Side-chain substitutions in a minibinder against a DUF952 protein

The target is a DUF952 domain-containing protein from the Terrabacteria group.

Target sequence: METYHRESAAAREAGITYHLVPVPVWEAAKSTEWYTPEAYEADGFIHCTNGIDQLVDVATMFYVADDREFRVLVLDVSSINSDIRYDDDGQLFPHIYGPLNTSAVVGEFAVSRLDDGTFLSINR

Starting binder sequence: RRRRRRRRLREEFFRRFNRPLERNFRRLMRILRERFGSDPETIEEIEDYLDDIFLSFFPGYFR

The predicted pose of the binder on its target:
Amino acid sequence: METYHRESAAAREAGITYHLVPVPVWEAAKSTEWYTPEAYEADGFIHCTNGIDQLVDVATMFYVADDREFRVLVLDVSSINSDIRYDDDGQLFPHIYGPLNTSAVVGEFAVSRLDDGTFLSINR
Amino acid sequence: RRRRRRRRLREEFFRRFNRPLERNFRRLMRILRERFGSDPETIEEIEDYLDDIFLSFFPGYFR
């Protein structure tokens, strides 16, 4: 937990956050002005994570059974047009309350997985 | 212990709102028990960690 809080502080200080998306979803959305994830209607917001180590655990928890490839998007927080809130005690999981303008995406990278679907690391 | 309460909240959430996520969580627990099943204390610690993530990830639902 201390490593995750250190990573969260570093991301917040750098003005960035991370968002996990299946590759087919992002390939369809990245040339458009606005993006919403598949769970947006059900969740009511876009999930972000303020640390790579934490993101790997979140990815496994929510996507271990999903056979698609995934991408991690690096978001510039100051460029996000919708309201972003840090509702959890550790500020580990920012939530964007509205669609994401794709102009806020400033980087992306792949993730590695084991054969059983668990996520191992982010390939930078 | 808070462990029972948190697990009841997660299970209620799956039942009411997100049954596909329940199947994914069950698969994850099966994987973890296959890897670490000879050490029940380790399984309990991992499940506690996962519940902490889950409740932090959906804070508006459980406040």

All structures here are computer models of the binder with its target, and all binding outcomes are predictions drawn from them, not measurements.

The first mutant changes F to L at position 54, in the binder's third helix, and this greatly raises predicted binding. The starting binder has no reliable placement on the target, whereas the mutant docks with L54 against target M61. Leucine may fit beside the methionine more easily than a bulky ring does, although there are no dependable earlier contacts to compare. This mutant becomes the working design.

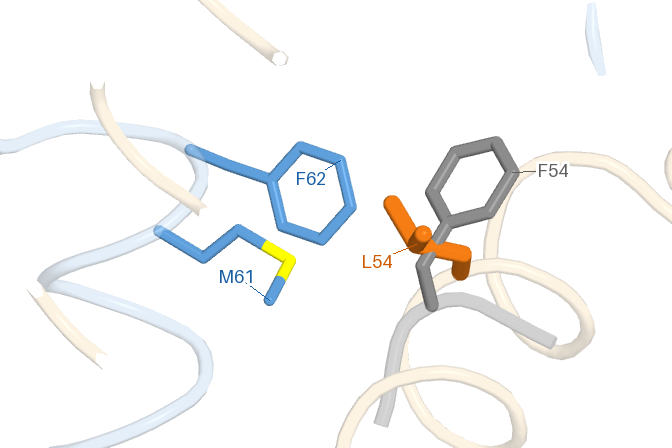
F to L at position 54 near target M61 and F62, with the old side chain gray, the new one orange and target residues blue. These views use one predicted model apiece and draw its polar contacts as dashes; the description keeps to bonds found in a majority of the models.

For F to M at position 57, also in the third helix, predicted binding is much weaker than in the working design. F57 rests against target H47, V58 and F62. Methionine keeps these partners, adds target F93 and makes a backbone hydrogen bond to target H95, but the whole binder shifts, and binder N24 and L28 leave target M61 and D57, respectively. A flexible chain probably cannot seat the binder as a flat ring does. F57 stays.

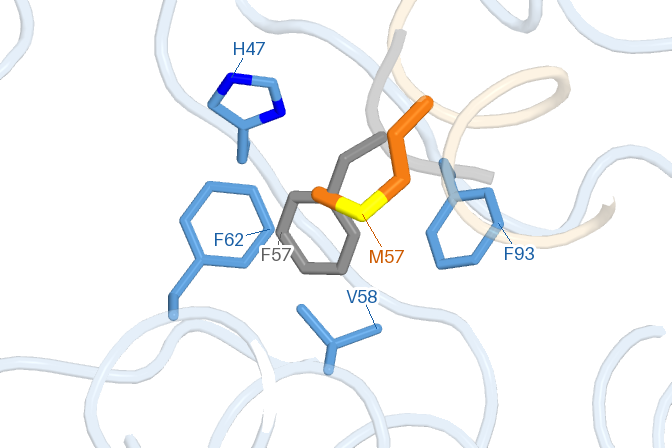
F to M at position 57 with target H47, V58, F62 and F93, the old binder overlaid on the new pose.

Once L to R at position 50 is introduced, the design is predicted to be a weaker binder. L50, in the third helix, lies against target M61, while arginine finds no lasting partner. Binder L54 also loses M61, and binder R35 loses its salt bridge to target D57. A charged side chain seems ill suited to this nonpolar patch, despite new contacts elsewhere, and L50 is kept.

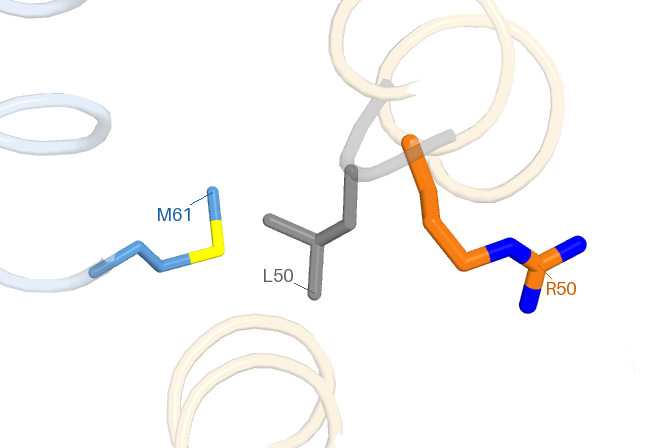
L to R at position 50 beside target M61.

The mutant with M to K at position 29, in the second helix, is predicted to bind more strongly than the working design. Neither side chain holds a contact with the target. Elsewhere, binder F25 settles on target M61 and binder D52 moves away from the like charge of target D89, while binder S56 loses a backbone hydrogen bond to target H47. Any benefit is probably indirect. The substitution is carried forward.

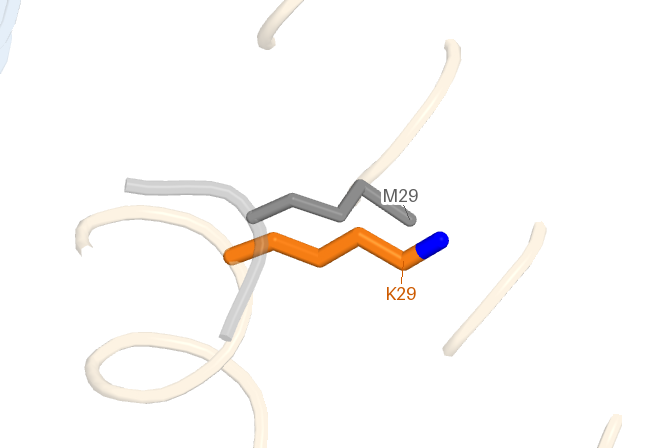
M to K at position 29, with no target residue close enough to draw.

Here G to E at position 60, in the loop after the third helix, raises predicted binding. Neither residue engages the target steadily, so the contacts do not explain the gain. Glutamate allows fewer backbone conformations than glycine and might steady the loop. E60 joins L54 and K29 in the working design.

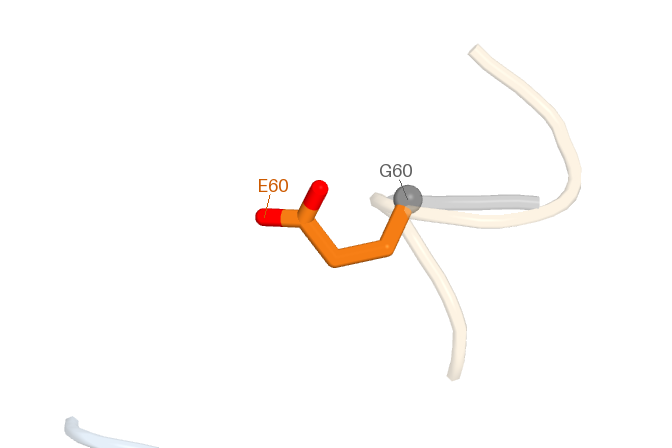
G to E at position 60, with no target residue within drawing distance.

With F to I at position 36, in the second helix, the prediction is for weaker binding than the working design. F36 leans on target M1 and Y4, which isoleucine only grazes. Both side chains are hydrophobic, so the loss probably reflects the shorter reach and branched shape of isoleucine. The substitution is dropped.

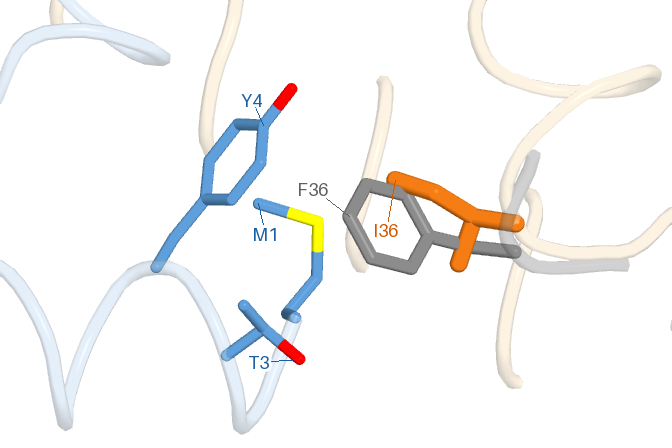
F to I at position 36 with target M1, T3 and Y4.

After F to N at position 17, in the first helix, the binder is predicted to be neither appreciably tighter nor weaker. Neither residue has a regular partner on the target, which may be why so large a change in size and polarity passes unnoticed. The working design retains F17.

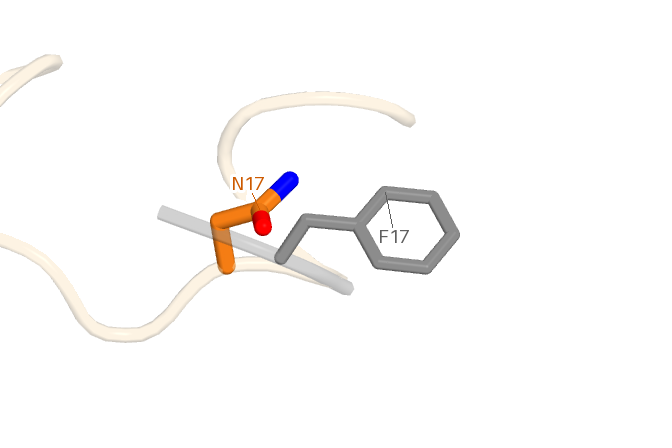
F to N at position 17, with no target residue near enough to show.

The mutant with R to Q at position 33, in the second helix, is expected to bind about as strongly as the working design. Both side chains stay clear of stable target contacts. Binder R35 no longer sits near the like charge of target R124, but this brings no evident benefit, and R33 remains.

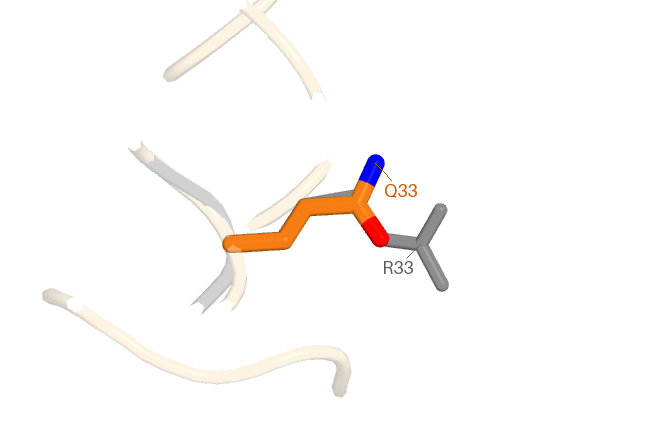
R to Q at position 33, with no target residue in range to draw.

Changing L to A at position 28, in the second helix, lowers predicted binding. L28 covers target D57 and M61, whereas alanine just brushes target T60 and M61. Binder I53 picks up D57, but binder L50 comes away from M61. A methyl group is apparently too small to maintain the packing around this methionine, so the leucine stays.

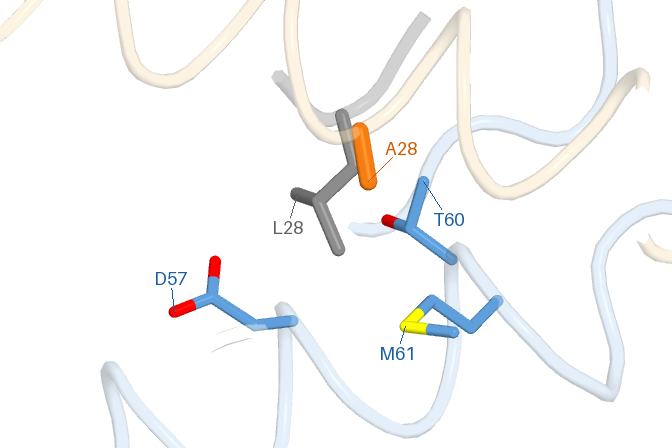
L to A at position 28 with target D57, T60 and M61.

For N to Y at position 24, in the same helix, computed binding falls far below that of the working design. N24 touches target M61 and forms a hydrogen bond to its backbone. Tyrosine lies against M61 and target V64 but lacks that bond. Binder L50 also loses M61, and binder D52 approaches the like charge of target D88. The short amide probably fixes the helix in a position that the larger ring disturbs. N24 is retained.

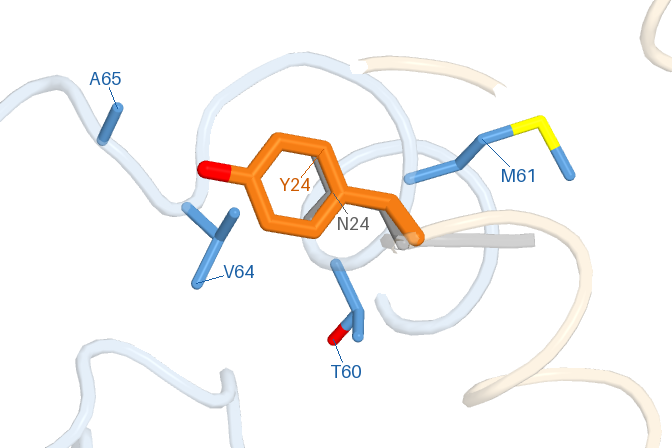
N to Y at position 24 with target T60, M61, V64 and A65.

Once P replaces F at position 57, the design becomes a far weaker binder in the prediction. The phenylalanine's packing against target H47, V58 and F62 gives way to a model with no trustworthy binding position. Proline removes the aromatic ring and also lacks the backbone NH that a helix uses for hydrogen bonding, and either could contribute. The mutant is set aside.

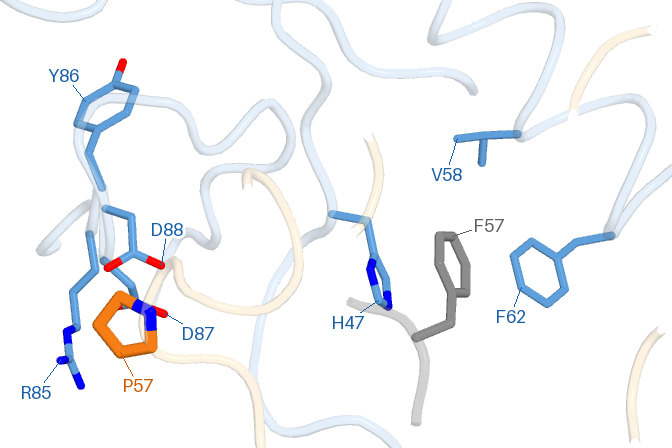
F to P at position 57, overlaid on the earlier design's pose, with target residues including H47, V58 and F62.

The mutant with F to Y at position 36 is predicted to bind less strongly than the working design. Tyrosine preserves the packing on target M1 and Y4 and adds a hydrogen bond to Y4. However, binder R35 loses its own hydrogen bond to Y4, and binder D52 comes close to the similarly charged target D89. The hydroxyl thus seems to trade one bond for another while unsettling the fit. F36, preferred to both isoleucine and tyrosine, stays.

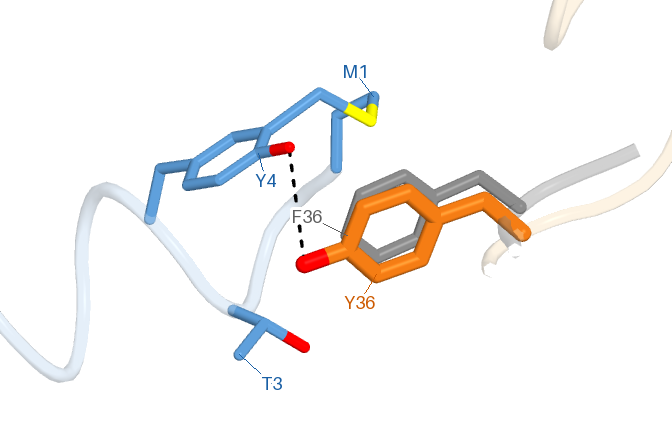
F to Y at position 36 with target M1, T3 and Y4.

Here F to L at position 57 sharply lowers predicted binding. Leucine still meets target H47 and F62 but no longer reaches target V58. As with methionine, hydrophobic character alone appears insufficient at this site, even though the same exchange helps at position 54. The working design is unchanged.

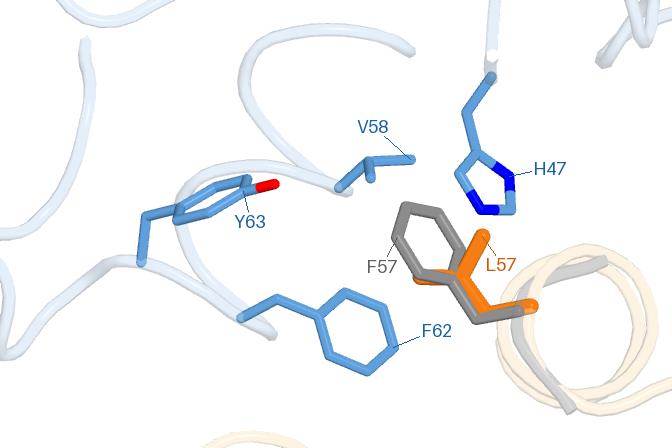
F to L at position 57 with target H47, V58, F62 and Y63.

With F to H at position 57, modeled binding is weakened relative to the working design. Histidine also keeps target H47 and F62 and loses V58, while binder L54 gains contact with F62. The penalty is smaller than for methionine, proline or leucine. This suggests that a flat aromatic ring partly satisfies the site, although a smaller, more polar one cannot match phenylalanine. F57 is kept.

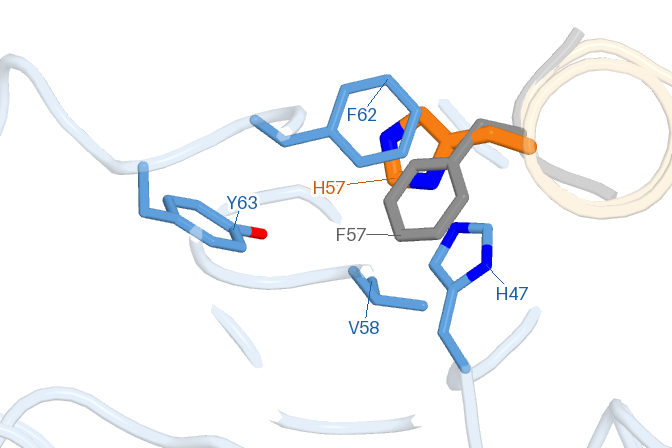
F to H at position 57 with target H47, V58, F62 and Y63.

When S to W is introduced at position 56, in the third helix, the binder is expected to become much weaker. S56 sits against target F93 and hydrogen bonds to target H95 through both backbone and side chain. Tryptophan keeps the backbone bond and spreads over target D87, D88, F93 and H95, but the side-chain bond is gone. Losing that bond and pressing a bulky ring against acidic residues probably outweigh the added surface. S56 remains.

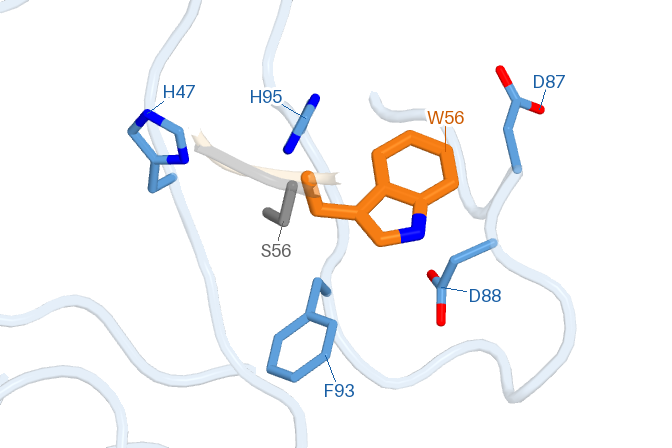
S to W at position 56 with target H47, D87, D88, F93 and H95.

The mutant with P to E at position 59, in the loop after the third helix, is predicted to bind far less strongly than the working design. P59 rests on target F45, and with glutamate the binder can no longer be placed with confidence. Proline likely supplies both a nonpolar face for the aromatic ring and a rigid backbone, neither of which glutamate offers. The substitution is not adopted.

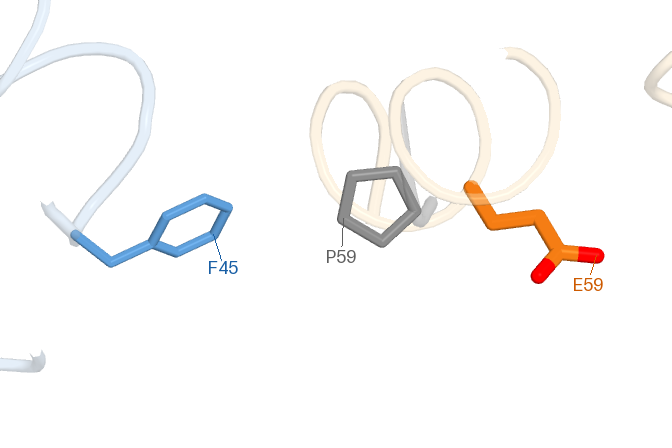
P to E at position 59, overlaid on the earlier design's pose, with target F45.

The best design overall carries F to L at position 54, M to K at position 29 and G to E at position 60. It is predicted to bind far better than the starting design, with a confidently modeled interface.

Final binder sequence: RRRRRRRRLREEFFRRFNRPLERNFRRLKRILRERFGSDPETIEEIEDYLDDILLSFFPEYFR

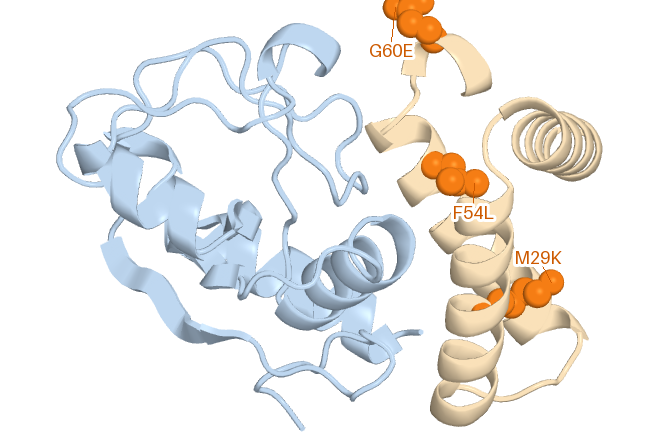
The whole final complex, with the target pale blue, the binder pale orange and side chains that differ from the start as orange spheres.

The predictions favor a binder whose second and third helices surround target M61 and F62 with nonpolar side chains. Binder L21, F25, L28, L50, I53 and L54 share M61, while L21, I53, F57 and F58 meet F62. Leucine is preferred to alanine at position 28, arginine at 50 and phenylalanine at 54. Position 57 favors phenylalanine, against target H47, V58 and F62, over every alternative tried. Position 36 favors a plain phenyl ring on target M1 and Y4, and position 59 a proline on target F45. Binder Y49, untested here, also spans target M1, Y4, Q54, D57 and L92 and hydrogen bonds to D57.

Among polar residues, the models favor a compact asparagine at position 24 for the backbone of target M61 and a serine at 56 for target H95. Away from the contact surface, lysine at 29 and glutamate at 60 help, while positions 17 and 33 tolerate the polar replacements tried. The changes predicted to be worth avoiding are large rings at 24 and 56, charged side chains at 50 and 59, and smaller or differently shaped replacements at 28, 36 and 57, even when a substitution appears to add contacts.